# Designing an antibody Fv against a DUF4367 protein

A tryptophan sits on one strand of this DUF4367 domain-containing protein from Bacillota, in a site where aliphatic side chains lie between charged helices. The binder is an antibody Fv, with residues numbered sequentially along each chain.

Target: MGTYVEKPSLKVDWEQYADHATNDSMVKRGINQEMVDSYVANGKALSQGNGKYAFVSRDGVAVVTSNGKLVTTWSSANFDANMLEIVDKLFGKGK

Starting design: VH: EVQLVESGGGLVKPGGSLRLSCAASGYTEIFYAPHWVRQAPGKGLEWIGYIGHLRGTKHYNEKFKTRFTISVDKAKNSAYLQMNSLRAEDTAVYYCTRGILPGPIFLYWGQGTLVTVSS VL: DIQMTQSPSSLSASVGDRVTITCRASEDIIGFLAWYQQKPGKVPKLLIYDTINAETGVPSRFSGTGSGTDYTLTISSLQPEDVATYFCQQGDGNLYTFGQGTKLEIK

All structures here are computed, and every verdict on binding is a prediction from the modelled interface, not a measurement. Binder residues are marked heavy-chain or light-chain; the rest belong to the target. Each step modifies the best design so far and is judged against it.

## The strands around Trp74

Would passing over heavy-chain P102M + P104V mean missing a better binder? No, predicted binding is about the same, so the starting design stays. In CDR-H3, heavy-chain Pro102 nestles against Val61, Val63, Thr72 and Trp74. Methionine keeps Trp74 but reaches toward Asn78, Phe79 and Asp80, while valine at heavy-chain 104 gives up that position's touch on Trp74. The new contacts may offset the lost ones.

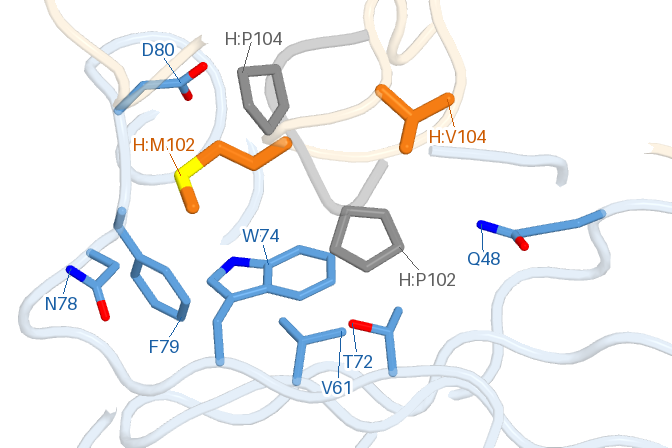
Heavy-chain P102M + P104V near Thr72, Trp74 and Phe79, with old side chains gray, new ones orange and target residues blue. Each close-up shows one of several predicted models, with close polar atoms joined by dashes; the text follows the consensus of the predictions, so the two can differ.

Does binding rise after heavy-chain P102V + light-chain I30D? No, it is predicted to fall, and the pair is dropped. Valine trades proline's largely hydrophobic patch for Gln48. In CDR-L1, aspartate keeps the backbone hydrogen bond to Arg29 but loses isoleucine's packing against Lys28 and Arg29. Complementary charge does not appear to replace that packing, though either substitution could be responsible.

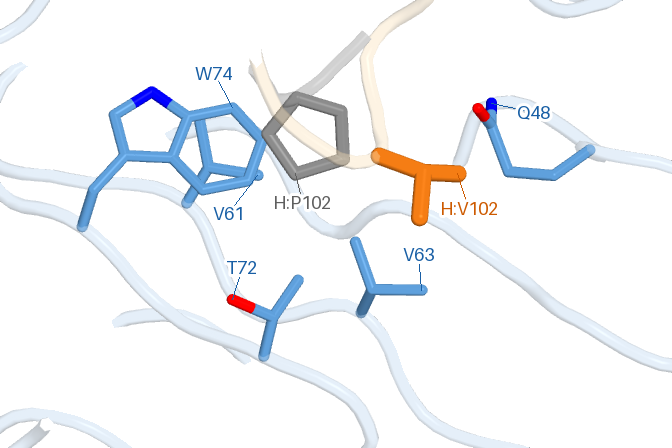
Heavy-chain P102V beside Gln48, Val61, Val63, Thr72 and Trp74.

Is binding enhanced by heavy-chain F31Y + P102A? No, the prediction is essentially unaltered, and neither is kept. The CDR-H1 tyrosine retains phenylalanine's contact with Met1 and adds Lys89, while the small alanine only grazes Gln48, Thr72 and Trp74. A gain in one loop could be masking a loss in the other.

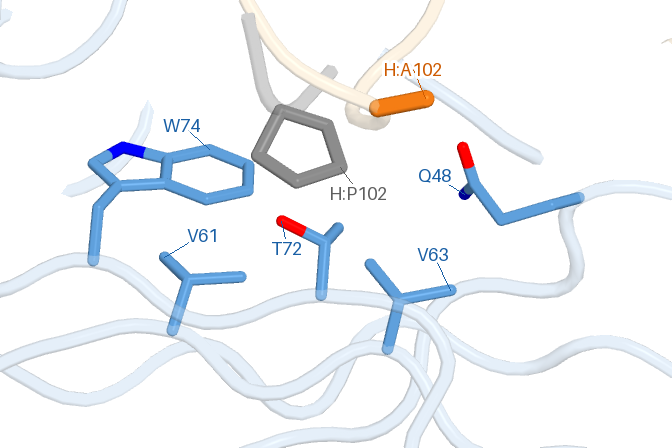
Heavy-chain P102A beside Gln48, Thr72 and Trp74.

## The amino terminus and the charged flanks

Does heavy-chain E29F + R55K leave binding unchanged? Yes, roughly, in the model, so the starting design stands. Phenylalanine in CDR-H1 loses glutamate's contact with Thr3. Lysine in CDR-H2 keeps the backbone hydrogen bond to Glu85 but loses arginine's packing there and its salt bridge to Asp88. It also escapes the like charge of Lys93, which may compensate.

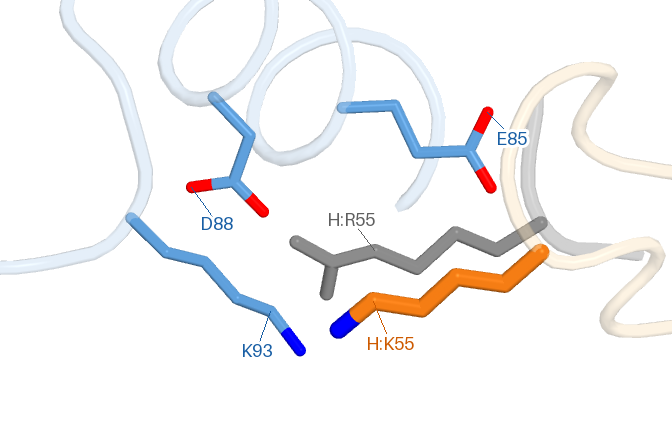
Heavy-chain R55K with Glu85, Asp88 and Lys93.

Would heavy-chain F31V + light-chain N53E strengthen the grip? Yes, predicted binding strengthens, and this becomes the best design so far. Valine leaves Met1 and merely brushes Asn82 and Ile86. In CDR-L2, glutamate still rests against Val71, but exchanges asparagine's hydrogen bond to that backbone for one to His20 and a salt bridge to Lys69. The charge pairing is a plausible cause, although the substitutions are not tested separately.

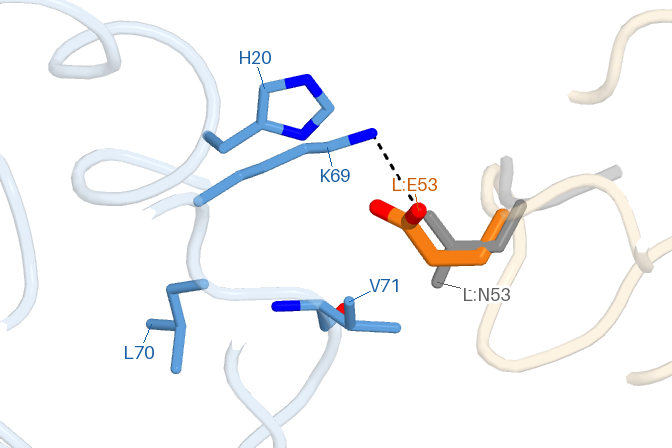
Light-chain N53E with His20, Lys69 and Val71.

Does heavy-chain Y50W + light-chain Y96T weaken or strengthen binding? Neither; the prediction holds steady, and both tyrosines stay. In CDR-H2, tryptophan replaces a hydrogen bond to the Ala81 backbone with packing against Ala81 and Asn82. The shorter threonine in CDR-L3 loses the hydrogen bond to Asp80. Broader ring contact may balance the missing polar bonds.

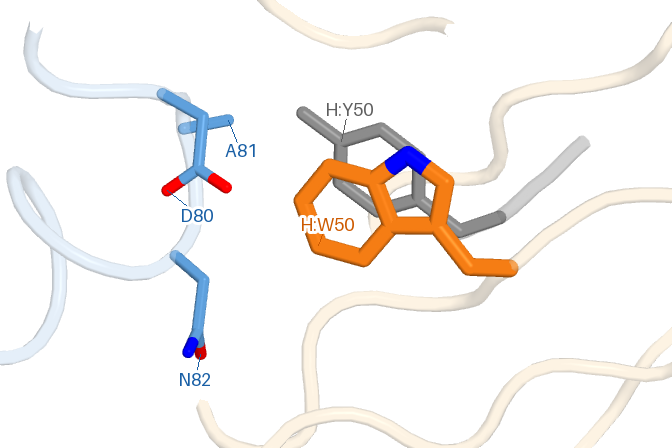
Heavy-chain Y50W with Asp80, Ala81 and Asn82.

Would discarding heavy-chain V31Y + R55K cost us a better binder? Yes, the pair is predicted to bind better, and both are carried forward. Where valine makes only glancing contact, tyrosine lies against Thr3 and Leu46, and its backbone hydrogen-bonds to Asn82. Lysine this time preserves arginine's contacts with Glu85 and Asp88, though it sits near Lys93. The ring filling space seems the likelier explanation, but the gain belongs to the pair.

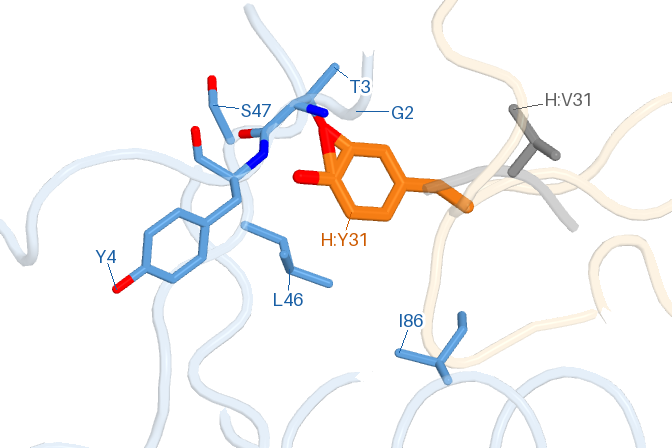
Heavy-chain V31Y with Gly2, Thr3, Leu46 and Ile86.

## Where the strands meet Met83 and Ile86

Does binding rise after heavy-chain L101H + P104Y? No, it falls sharply in the model, and both are rejected. Heavy-chain Leu101 in CDR-H3 lies against Met83 and Ile86, with a backbone hydrogen bond to Gln48. Histidine loses these and meets Val63 instead, suggesting that a polar ring suits this greasy spot poorly. The tyrosine finds no lasting contact where proline skimmed Asp80, and removing proline may also loosen the loop.

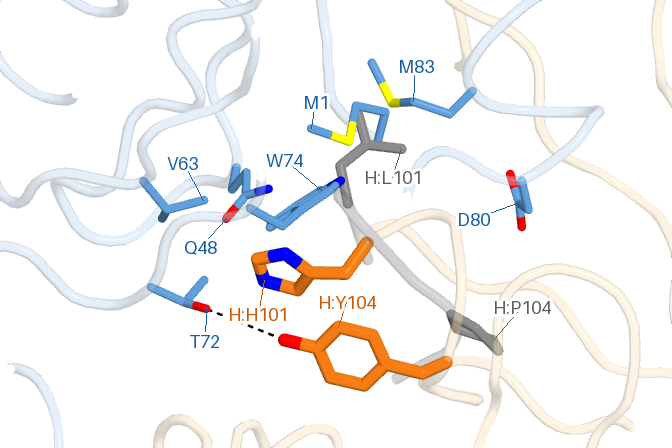
Heavy-chain L101H + P104Y near Gln48, Val63, Asp80 and Met83.

Is binding enhanced by heavy-chain Y31F + light-chain I30K? No, it is predicted to be much the same, so neither is adopted. Phenylalanine keeps Leu46 and the backbone bond to Asn82, swapping Thr3 for Gly2, Ile86 and Lys89. The tyrosine hydroxyl therefore looks dispensable. Lysine retains contact with Lys28 and the backbone bond to Arg29, but loses the packing against Arg29 and a bond to Ser25.

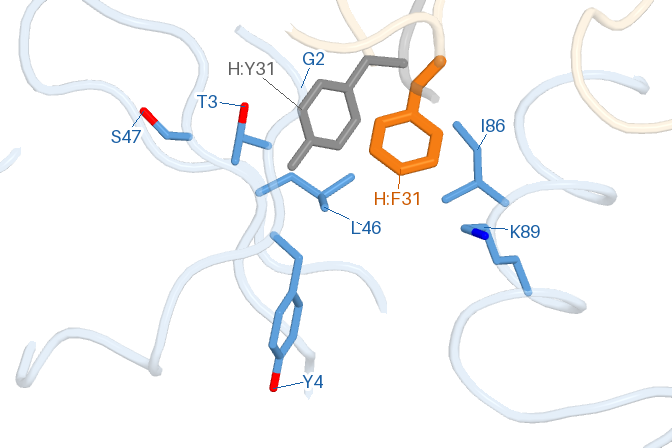
Heavy-chain Y31F with Gly2, Thr3, Leu46, Ile86 and Lys89.

## Around the edges of the site

Does light-chain F32I + I52L leave binding unchanged? Yes, the prediction hardly moves, and the best design so far stands. The CDR-L1 phenylalanine spans Arg29, Trp74 and Asn78, whereas isoleucine reaches only Trp74. In CDR-L2, leucine settles against Ala21 instead of brushing His20. An aliphatic side chain seems adequate beside Trp74, at least in this pairing.

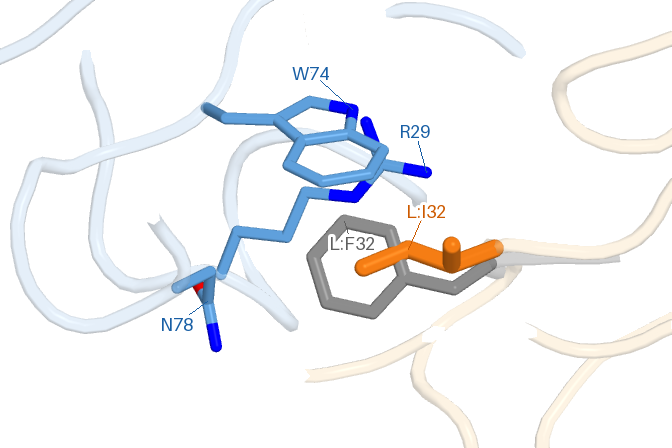
Light-chain F32I with Arg29, Trp74 and Asn78.

Would heavy-chain I30T + G52N strengthen the grip? No, the prediction is far worse, and the pair is dropped. Beforehand, heavy-chain Ile30 in CDR-H1 just reaches Gly2, and heavy-chain Gly52 in CDR-H2 lies lightly against Asn82 and Glu85. The variant cannot be placed reliably on the target, so its contacts are unknown. A side chain replacing glycine might crowd the helix, but that is conjecture.

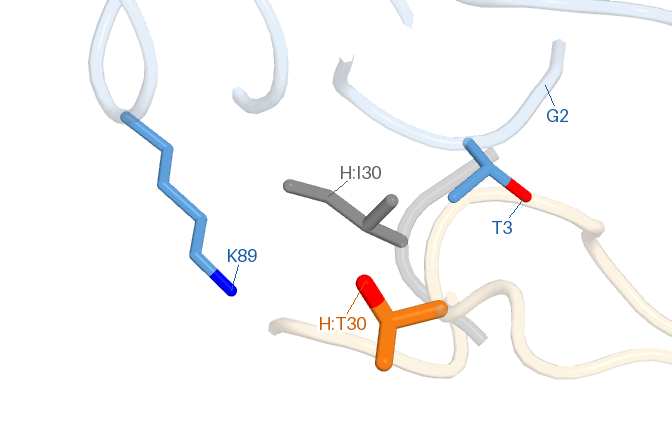
Heavy-chain I30T near Gly2, Thr3 and Lys89.

Does heavy-chain P102A + light-chain I52T weaken or strengthen binding? It greatly weakens predicted binding, and neither is kept. Alanine gives up proline's fit against Val61, Thr72, Trp74 and Met83, only grazing Gln48 and Trp74. Threonine trades a faint contact with His20 for one with Ala21. An underfilled patch is a reasonable suspect, yet P102A is tolerated alongside heavy-chain F31Y earlier, so any cost seems to depend on context.

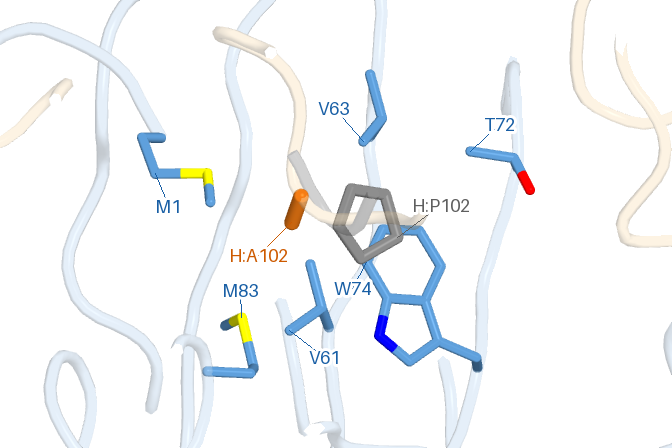
Heavy-chain P102A with Val61, Thr72, Trp74 and Met83.

Would skipping light-chain F32I + I52Y mean missing a better binder? No, computed binding is about level, so the pair is set aside. Isoleucine holds Trp74 and Asn78 but loses Arg29. Tyrosine, longer than the isoleucine it replaces, leans on Ala21 and hydrogen-bonds to Asp24. Extra contacts at this edge need not bring a net gain.

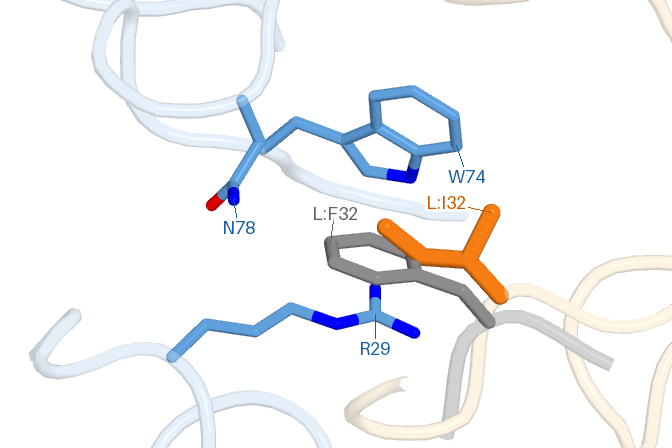
Light-chain F32I beside Arg29, Trp74 and Asn78.

Does binding rise after heavy-chain I30S + Y31F? No, the model has it falling, and both are left behind. Serine goes beyond isoleucine's slight contact, hydrogen-bonding to the backbones of Gly2 and Tyr4. Phenylalanine bonds through its backbone to Met1 and Gly2 instead of Asn82, and touches Met1, Leu46, Ile86, Lys89 and Leu90. These additions do not explain the decline. Heavy-chain His53 loses its backbone bond to Glu85, hinting that the gains come at the helix's expense.

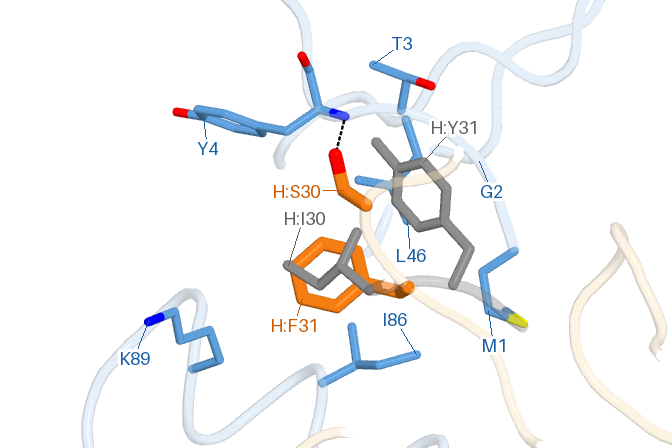
Heavy-chain I30S + Y31F with Met1, Gly2, Tyr4, Leu46 and Ile86.

Is binding enhanced by heavy-chain L54I + light-chain I30K? No, it is essentially unaltered in the model, and nothing is carried forward. In CDR-H2, isoleucine reproduces leucine's packing against Glu85, Ile86 and Lys89 and its backbone bond to Glu85, as suits a similar hydrophobic side chain. Lysine again keeps Lys28 while losing the Arg29 packing and the Ser25 bond; its long carbon stem may partly stand in for isoleucine.

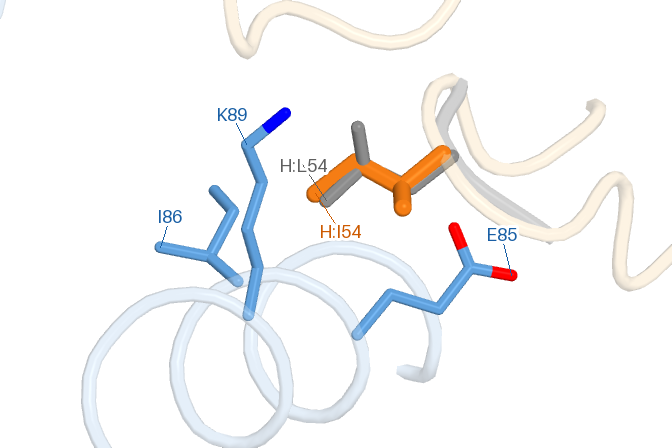
Heavy-chain L54I with Glu85, Ile86 and Lys89.

## Gln48 and the surface facing the light chain

Does heavy-chain I100H + light-chain Y49R leave binding unchanged? No, predicted binding goes down, so the pair is rejected. Histidine in CDR-H3 presses more closely against Gln48 than isoleucine does. At the light-chain framework position, arginine keeps Val71 but loses tyrosine's hydrogen bond to Lys52. A positive charge near that lysine is plausibly unfavorable, although histidine may share the blame.

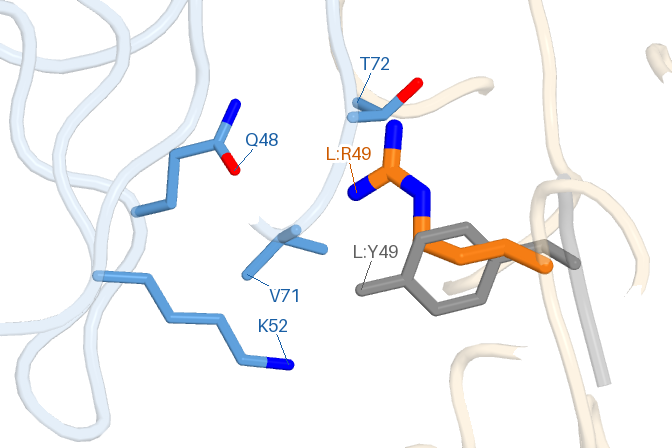
Light-chain Y49R with Gln48, Lys52, Val71 and Thr72.

Would light-chain G31N + D92Y strengthen the grip? Yes, the modelled grip tightens, making this the best design so far. Glycine in CDR-L1 offers only a backbone bond to Arg29. Asparagine keeps it, rests against Ser25, and hydrogen-bonds to Asp24 and Ser25, a natural role for an amide that both donates and accepts. In CDR-L3, tyrosine skims Asn78 just as aspartate does. The contacts point toward asparagine without isolating its effect.

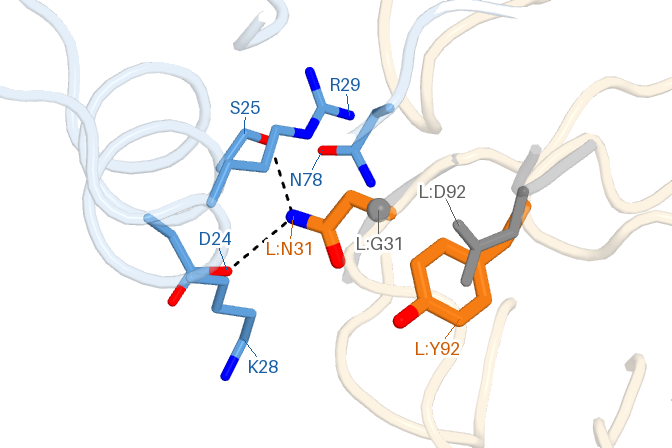
Light-chain G31N + D92Y with Asp24, Ser25, Arg29 and Asn78.

Does heavy-chain I100F + light-chain E53L weaken or strengthen binding? It weakens it substantially in the prediction, and neither is kept. Leucine still touches Val71 but cannot form glutamate's salt bridge with Lys69. Phenylalanine sits more firmly against Gln48 than isoleucine, while heavy-chain Tyr32 loses its hydrogen bond to that glutamine. Both the missing charge and crowding by the ring could contribute.

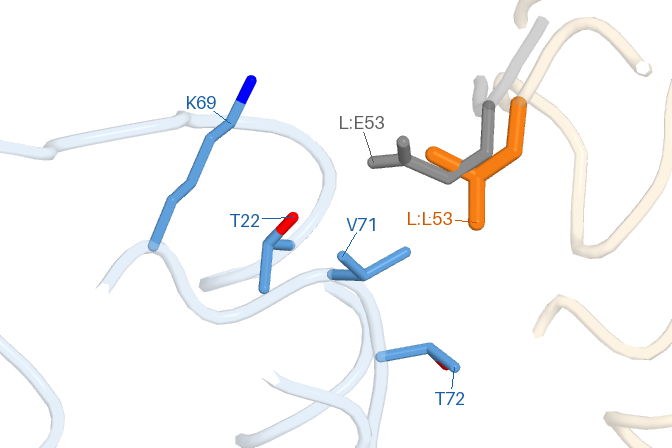
Light-chain E53L with Lys69, Val71 and Thr72.

## What this target wants from a binder

The best design overall carries heavy-chain F31Y + R55K and light-chain G31N + N53E + D92Y. It is predicted to bind far better than the start, with a confidently modelled interface.

Final design: VH: EVQLVESGGGLVKPGGSLRLSCAASGYTEIYYAPHWVRQAPGKGLEWIGYIGHLKGTKHYNEKFKTRFTISVDKAKNSAYLQMNSLRAEDTAVYYCTRGILPGPIFLYWGQGTLVTVSS VL: DIQMTQSPSSLSASVGDRVTITCRASEDIINFLAWYQQKPGKVPKLLIYDTIEAETGVPSRFSGTGSGTDYTLTISSLQPEDVATYFCQQGYGNLYTFGQGTKLEIK

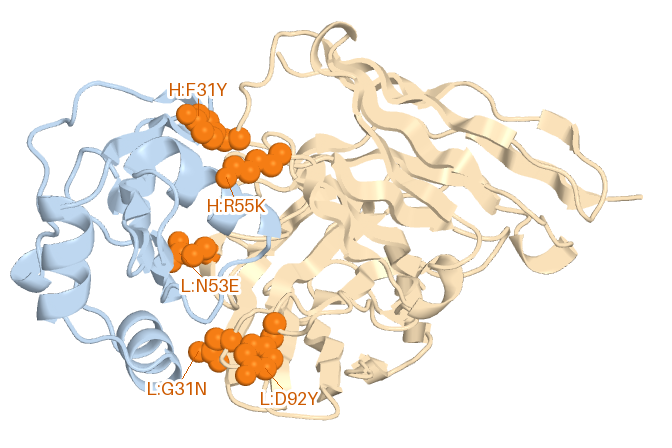
The final complex, with the target pale blue, the binder pale orange and side chains that differ from the start as orange spheres.

The predictions favor a hydrophobic center: heavy-chain Leu101 against Leu46, Met83 and Ile86, heavy-chain Pro102 against Val61 and Trp74, and an aromatic ring at heavy-chain 31 beside Leu46. Along the Glu85 helix, they favor CDR-H2 backbone hydrogen bonds, with leucine or isoleucine at heavy-chain 54 and a basic residue at heavy-chain 55 facing Asp88.

On the light chain, they favor matched polar partners: Asn31 for the target's Asp24 and Ser25, Tyr49 for its Lys52, and Glu53 for its Lys69. Light-chain Asp50, never varied, pairs with the target's Arg29.

Changes to approach cautiously include rings at heavy-chain 100, histidine at heavy-chain 101, a smaller residue at heavy-chain 102, small polar residues at heavy-chain 30 and a side chain at heavy-chain 52. The same goes for aspartate at light-chain 30, arginine at light-chain 49 and losing the acid at light-chain 53. Each appears in a pair predicted to bind worse, so its individual cost remains an inference.